Fitting an antibody Fv to a DUF5615 domain-containing protein

The chemical problem at this site is that nonpolar side chains, charged groups and exposed backbone lie close together across helices, loops and a strand edge. A binder has to cover the greasy parts while compensating any polar groups it takes out of water.

The target is a bacterial DUF5615 domain-containing protein: MPERMAETLVYWIDAQLPPALAPWLTATFGVEAYSVAYLGYRNAEDEVIFQAARAAGVVMVSKDADFLERLVRLGPPPRLLYVTCGNTSKARLMEIFGRNFVQAHQLLLAGEPIVEITS

The starting Fv is: VH: EVQLVESGGGLVQPGRSLRLSCTASGFTFEKSWFSWVRQAPGKGLEWVAEINRKLVRYHTEYAESVKGRFTISRDDSKSIVYLQMNSLRTEDTALYYCTRGGVIESGNITVYSFQPDVWGKGTTVTVSS VL: DIQMTQSPSSVSASVGDRVTITCRASQSVYYAVNWYQQKPGKAPKLLIYAAKNLQSGVPSRFSGSGSGTDFTLTISSLQPEDFASYFCQQRYFTSKTFGGGTKVEME

Predicted structure:
């Protein structure tokens, strides 16, 4: 049932972000999250990951402008939490999510398909 | 304030051409996508064409009824969207609206919208012998 | 192109009535349906996006529901300013098809 609208959000963490972000989001905010590597997409092409995310109706978490470009062009699903923080440490990334994730999550849950956080 | 102002409508004979303009103000033009929607007298709304942002190389889409005859374009430096209408037919007679979808920015959060939230008043095109 | 079949084409109603308008897509459009209000001589105004999300500034008496192929716009208690035409639109496929419209008029 790939077109079923989810009542909760499932997050997929793109390979360019630390895989540890997934269990951290779950522990910190109680959301369901998985790295794409854990899901078996470690070396998959962006198009493969996008189509899988689209079919599953999940929220992609990504720093990759190519995911943003693809989603802006094609429209949802999937949804996207887009992160623009440059090269940064894992600790700095957790800070950025700590400050912004609750608001971003509420916007995505309310139906906004693409939410960007910067710092 | 956010505004879209359409112009260029008029009375033309079938087979002729016309170019509509939509002049935008009050928002960041380059971050928005735009569409043309038309409404024949006493009829419903019909989506015509859509042009996306520079981010996606100004990707365009067209309704089947206008494909090959109409061309949507934009000039980000002038904040204008165009609709070039060639080989006009009587069934193209309508009020033509320009619409936009935008970007909402608040603090560290930016939302990319997919819904047309602003509409112009429209410009009338009449195609008649 | 995807067809959006909107019903009824018109409804006569009184202030205070509950009004329900439906839209059926010929193929699944997931939740990618918007609803618009249009008053005579005016441009359309966005009410609902992505099936259920209320646009900023739209009164809470308007609500949207549905997914897949069947969508509903409900006005819980009709007000004098709500007499207008209403349109659904799907935005899932490349062609962004509107429904035929529903005129809500004073009884």
């Amino acid at each position: 049932m790939p077109e079923r609208m989810a009542e909760t959000l499932v997050y997929w963490i793109d390979a360019q972000l630390p895989p540890a972000l997934a269990p951290w989001l779950t522990a910190t905010f109680g959301v369901e999250a998985y790295s794409v590597a854990y899901l078996g997409y470690r070396n998959a092409e962006d198009e493969v990951i996008f189509q899988a995310a689209r079919a599953a109706g999940v929220v992609m978490v990504s720093k990759d402008a190519d995911f943003l470009e693809r989603l802006v062009r094609l429209g949802p699903p999937p949804r996207l939490l887009y992160v623009t923080c440059g090269n940064t440490s894992k600790a700095r990334l957790m800070e950025i999510f700590g400050r912004n994730f609750v608001q971003a999550h509420q916007l995505l849950l309310a139906g906004e398909p693409i939410v960007e956080i910067t710092s | 304030e956010v505004q879209l102002v359409e112009s260029g409508g008029g009375l033309v004979q079938p087979g002729r051409s016309l170019r509509l303009s939509c002049t935008a103000s009050g928002f960041t033009f380059e971050k928005s996508w735009f569409s043309w929607v038309r409404q024949a007298p006493g009829k419903g709304l019909e989506w015509v064409a859509e042009i996306n942002r520079k981010l996606v190389r100004y990707h365009t889409e067209y309704a089947e009824s206008v494909k090959g005859r109409f061309t949507i374009s934009r000039d980000d430096s002038k904040s204008i969207v165009y609709l070039q209408m060639n080989s006009l037919r009587t069934e193209d007679t309508a009020l033509y609206y320009c619409t936009r979808g935008g970007v909402i920015e608040s603090g560290n959060i930016t939302v990319y919208s997919f819904q047309p939230d602003v509409w112009g008043k429209g410009t009338t095109v009449t195609v008649s012998s | 192109d995807i067809q959006m079949t909107q019903s009824p084409s018109s409804v006569s109603a009184s202030v205070g009535d509950r009004v329900t308008i439906t839209c059926r897509a010929s193929q699944s459009v997931y939740y990618a349906v918007n609803w618009y209000q249009q008053k005579p001589g005016k441009a359309p105004k966005l009410l609902i996006y992505a099936a259920k999300n209320l646009q900023s500034g739209v009164p809470s008496r308007f609500s949207g529901s549905g997914s897949g192929t069947d969508f509903t716009l409900t006005i819980s208690s009709l007000q004098p300013e709500d007499f207008a035409s209403y349109f659904c639109q799907q935005r899932y496929f490349t062609s962004k098809t509107f429904g035929g419209g529903t005129k809500v008029e004073m009884e």

All structures and binding effects here are computed predictions, not measurements. Binder residues carry HC or LC for heavy or light chain, unprefixed residues belong to the target, and numbering is sequential along each chain. Each candidate is compared with the reference, meaning the best design so far.

The first candidate is HC F114I, in CDR-H3, where phenylalanine lies against the target's V72, G75, P76, P113 and I114. With this substitution, the binder is predicted to bind much less strongly. No reliable pose emerges, but a smaller, branched side chain probably cannot span the patch that the ring covers.

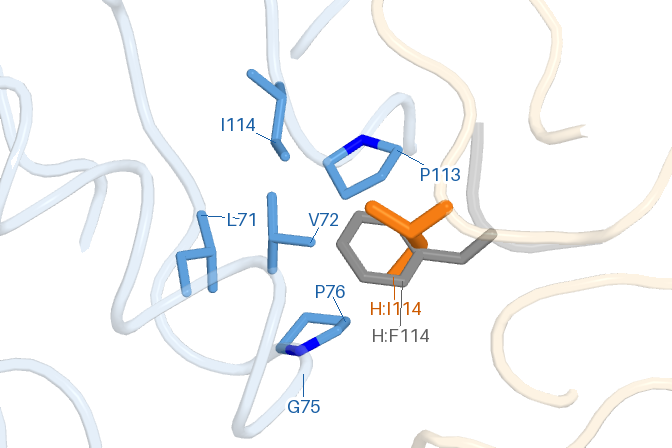
HC F114I, with the old side chain gray, the new one orange, and target residues including V72, P76 and I114 blue. These views use one predicted model apiece and draw its polar contacts as dashes; the text goes by what most predictions agree on, which may be fewer bonds.

HC N52K changes a CDR-H2 asparagine that hydrogen bonds to the backbone of V72. If it is introduced, binding is expected to weaken sharply. The modelled complex is too uncertain to read, though a long cation may fit poorly so near the target's R73.

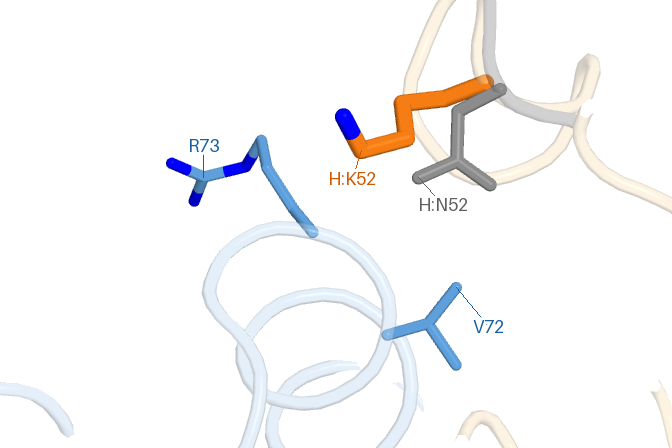
HC N52K laid onto the earlier pose, beside target V72 and R73.

HC I109Y replaces a CDR-H3 isoleucine resting on Q103, V115 and I117. As a result, predicted affinity is lost. The tyrosine cannot be placed with confidence; plausibly its ring is too bulky for this spot between helix and strand.

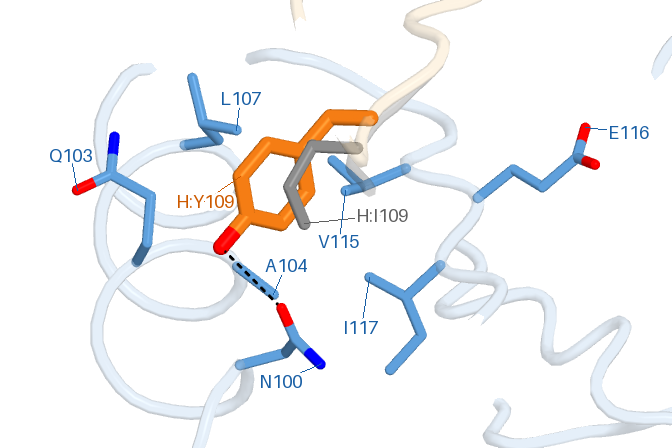
HC I109Y among target residues including Q103, V115 and I117.

HC V56P alters a CDR-H2 valine that touches E69 and V72. Edited this way, the Fv is expected to bind far less strongly. There is no dependable pose, but proline restricts the backbone and removes an amide hydrogen, which could distort the loop's fit against the helix.

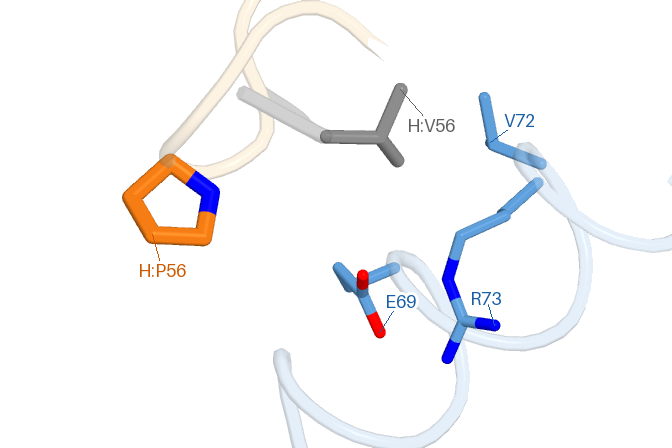
HC V56P laid onto the earlier pose, with target E69, V72 and R73.

HC F114L puts leucine in place of the ring covering V72, G75, P76, P113 and I114. When it is introduced, modelled binding weakens greatly, and the pose is again uncertain. Since both leucine and isoleucine fall short, the patch seems to need a broad, flat surface as well as hydrophobicity.

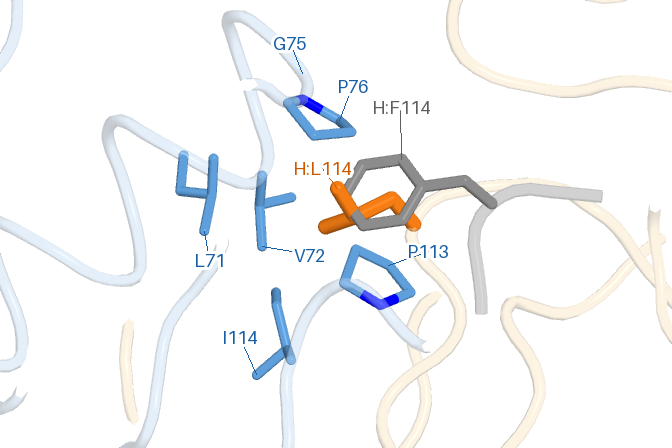
HC F114L with target residues including V72, P76, P113 and I114.

HC I109H revisits the isoleucine on Q103, V115 and I117. Much of the predicted affinity is lost as a result. No trustworthy contacts are available, but histidine and tyrosine together suggest that polar rings are poor substitutes for an aliphatic group here.

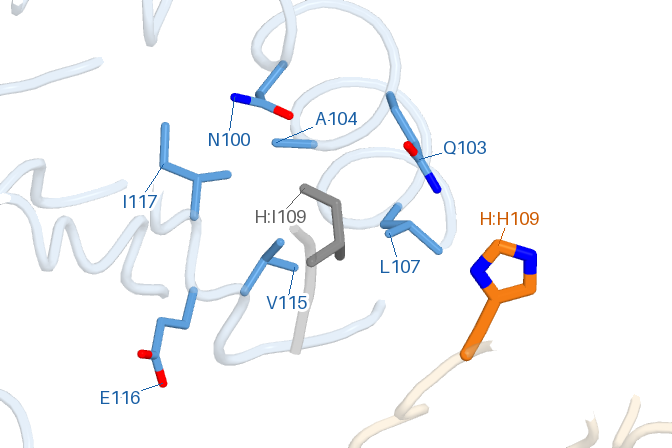
HC I109H laid onto the earlier pose, near target Q103, V115 and I117.

LC R91Y changes a CDR-L3 arginine that has no consistent target contact. With this substitution, the binder is predicted to bind more strongly. Tyrosine settles against P76, and the favorable pairing of aromatic and proline rings is the likely reason. HC N52 loses its hydrogen bond to V72, so that bond appears dispensable. This candidate becomes the reference.

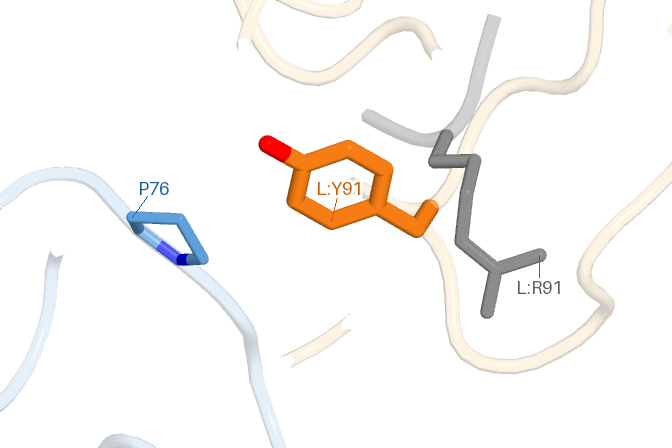
LC R91Y beside target P76.

HC V56L lengthens the side chain that meets E69 and V72. If it is introduced, binding is expected to weaken severely. The model settles on no clear pose. Taken with proline, this suggests a close fit that depends on valine's compact shape.

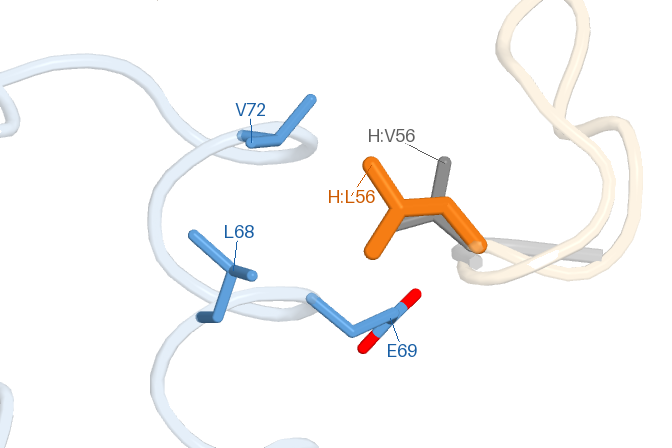
HC V56L with target L68, E69 and V72.

LC Y31S removes a CDR-L1 ring that leans on P77. As a result, computed affinity falls. Serine makes no lasting contact, and although HC R57 gains a salt bridge to D66, that apparently does not repay the lost packing on proline.

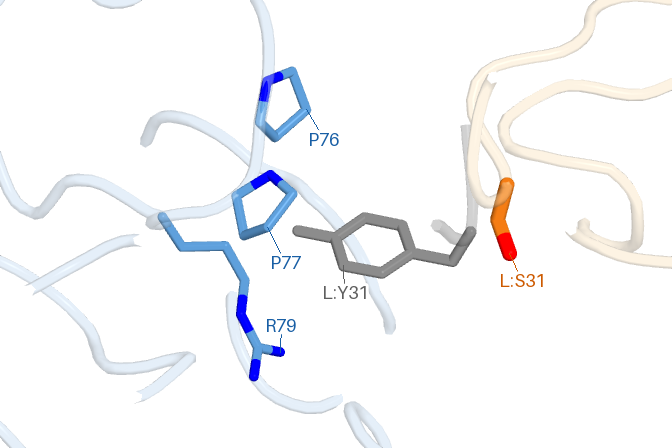
LC Y31S with target P76, P77 and R79.

LC Y30I replaces the neighboring tyrosine, which also touches P77. So edited, the Fv is predicted to bind less strongly. Isoleucine still reaches P77, so the contacts alone do not explain the drop.

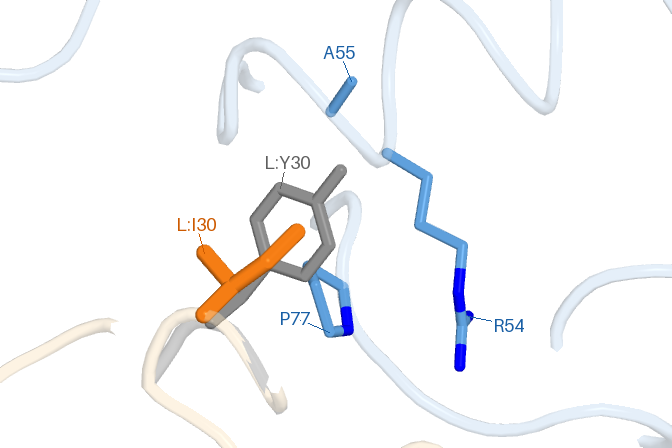
LC Y30I, with the old binder laid onto the new pose, near target R54, A55 and P77.

LC Y92S shrinks a CDR-L3 tyrosine that hydrogen bonds to R54 and lies against R54, P76 and P77. Once it is introduced, predicted binding improves greatly. Serine also bonds to R54 and adds a hydrogen bond to the P76 backbone. Elsewhere, LC F93 pairs backbone to backbone with L74, LC Y30 reaches R54, and HC R57 forms a salt bridge with D66. A small polar residue probably lets the loop sit closer to the target's main chain. The reference is now LC R91Y/Y92S.

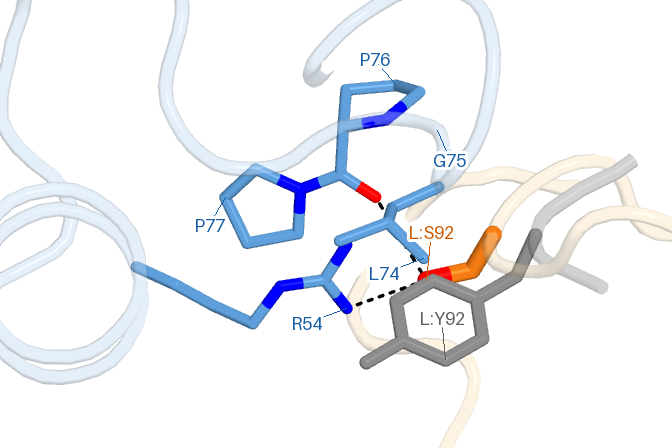
LC Y92S with target R54, L74, G75, P76 and P77.

LC S92I exchanges that serine, bonded to R54 and the P76 backbone, for isoleucine. The result is a large loss of modelled affinity. Isoleucine touches G75 and P76 but makes neither hydrogen bond, and packing disappears between HC N52 and V72, HC F114 and L71, and LC Y31 and P77. Its bulk may push the surrounding loops out of position.

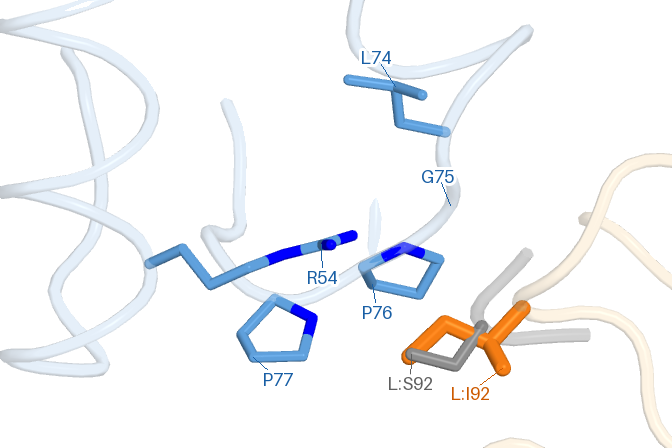
LC S92I with target R54, L74, G75, P76 and P77.

HC Y112R changes a CDR-H3 tyrosine that pairs with I114 through the backbone, rests on I114 and E116, and hydrogen bonds to E116. With this substitution, the binder is expected to bind more strongly. Arginine preserves the pairing and packing while forming a salt bridge with E116, the likely source of the gain. HC H59 also picks up a hydrogen bond to E69, while LC S92 loses its side-chain bond to R54. HC Y112R joins the reference.

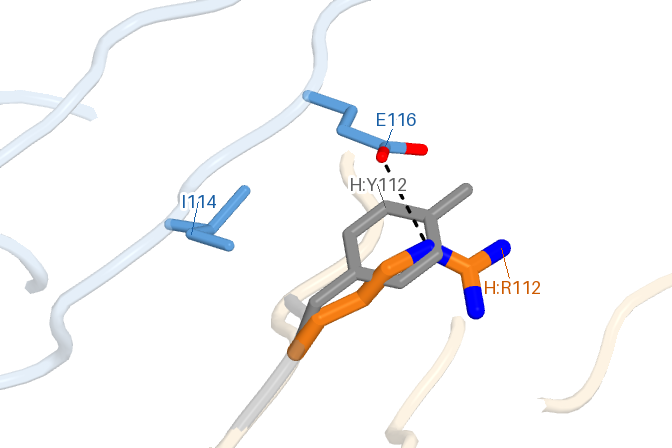
HC Y112R with target I114 and E116.

LC K96R swaps a CDR-L3 lysine that only grazes V72 and R73. If it is introduced, predicted binding stays about the same. Arginine hydrogen bonds to the V72 backbone, HC R57 gains a salt bridge to E69, and LC T94 trades packing on R73 for a bond to its backbone. These polar contacts may only just repay the cost of shedding water. The reference keeps lysine.

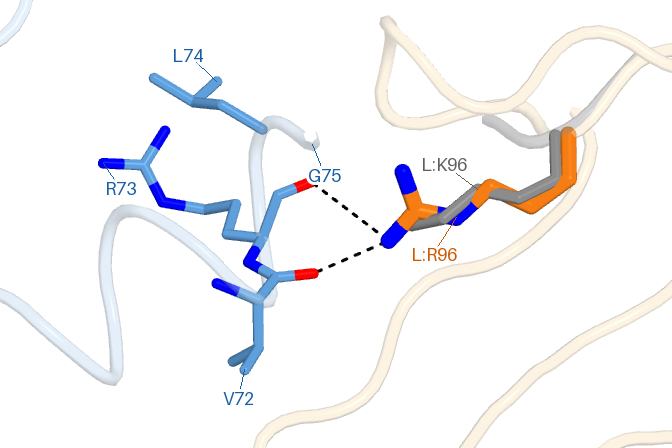
LC K96R with target V72, R73, L74 and G75.

HC G101Y adds a ring at a CDR-H3 glycine with no persistent target contact. As a result, computed affinity is neither clearly gained nor lost. Tyrosine does not engage the target either. HC W33 now touches V72 and LC Y31 pairs with the E3 backbone, while LC Y49 loses its hydrogen bond to E112, changes that may roughly cancel. The substitution is not carried forward.

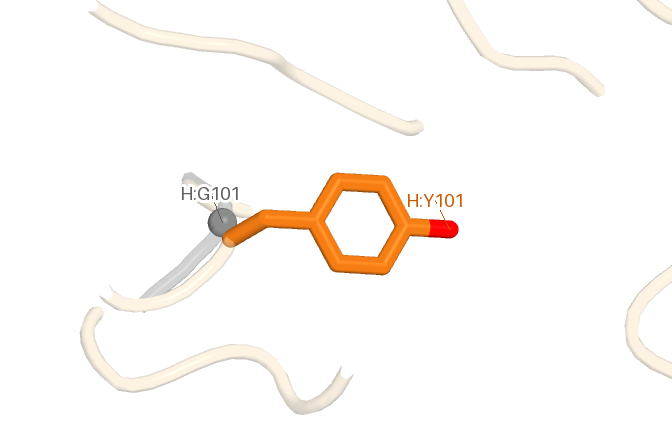
HC G101Y, with no target residue near enough to draw.

LC Y91R restores the original arginine in place of the tyrosine on P76. Edited this way, the Fv is predicted to bind far less strongly, and no convincing pose remains. The substitutions at LC 92 and HC 112 apparently cannot stand in for that ring against proline.

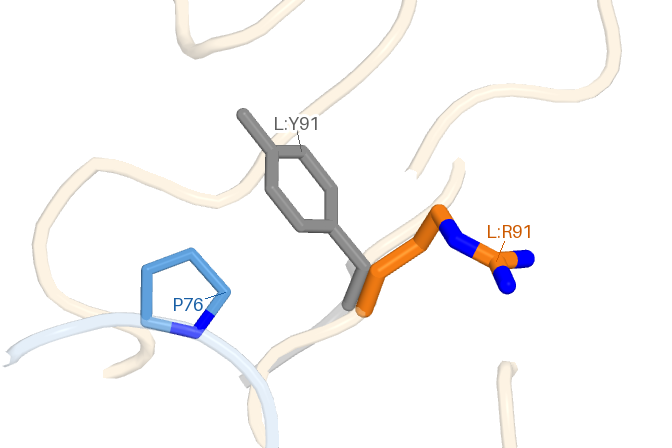
LC Y91R beside target P76.

The best design overall combines LC R91Y/Y92S with HC Y112R. It has a confidently modelled interface and is predicted to bind far more strongly than the starting Fv.

Its sequence is: VH: EVQLVESGGGLVQPGRSLRLSCTASGFTFEKSWFSWVRQAPGKGLEWVAEINRKLVRYHTEYAESVKGRFTISRDDSKSIVYLQMNSLRTEDTALYYCTRGGVIESGNITVRSFQPDVWGKGTTVTVSS VL: DIQMTQSPSSVSASVGDRVTITCRASQSVYYAVNWYQQKPGKAPKLLIYAAKNLQSGVPSRFSGSGSGTDFTLTISSLQPEDFASYFCQQYSFTSKTFGGGTKVEME

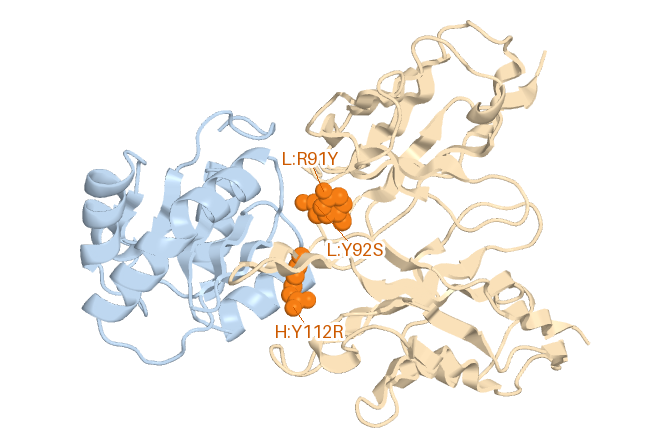
The whole final complex, with the target pale blue, the binder pale orange, and side chains that differ from the start as orange spheres.

For this target, the predictions favor a CDR-H3 that runs along the strand edge, with HC 108, 110 and 112 pairing backbone to backbone with T118, E116 and I114. On that scaffold they prefer aliphatic isoleucine at HC 109, arginine at HC 112 opposite E116, and a broad phenyl ring at HC 114 over the patch around V72 and P76. Against the helix, CDR-H2 does best with compact valine at HC 56 and neutral asparagine at HC 52.

Around P76 and P77, the predictions favor tyrosines at LC 30, 31 and 91, with a small hydrogen-bonding residue at LC 92. They argue against bulk at LC 92, arginine at LC 91, lysine at HC 52, proline or leucine at HC 56, polar rings at HC 109, and aliphatic replacements at HC 114 or LC 30.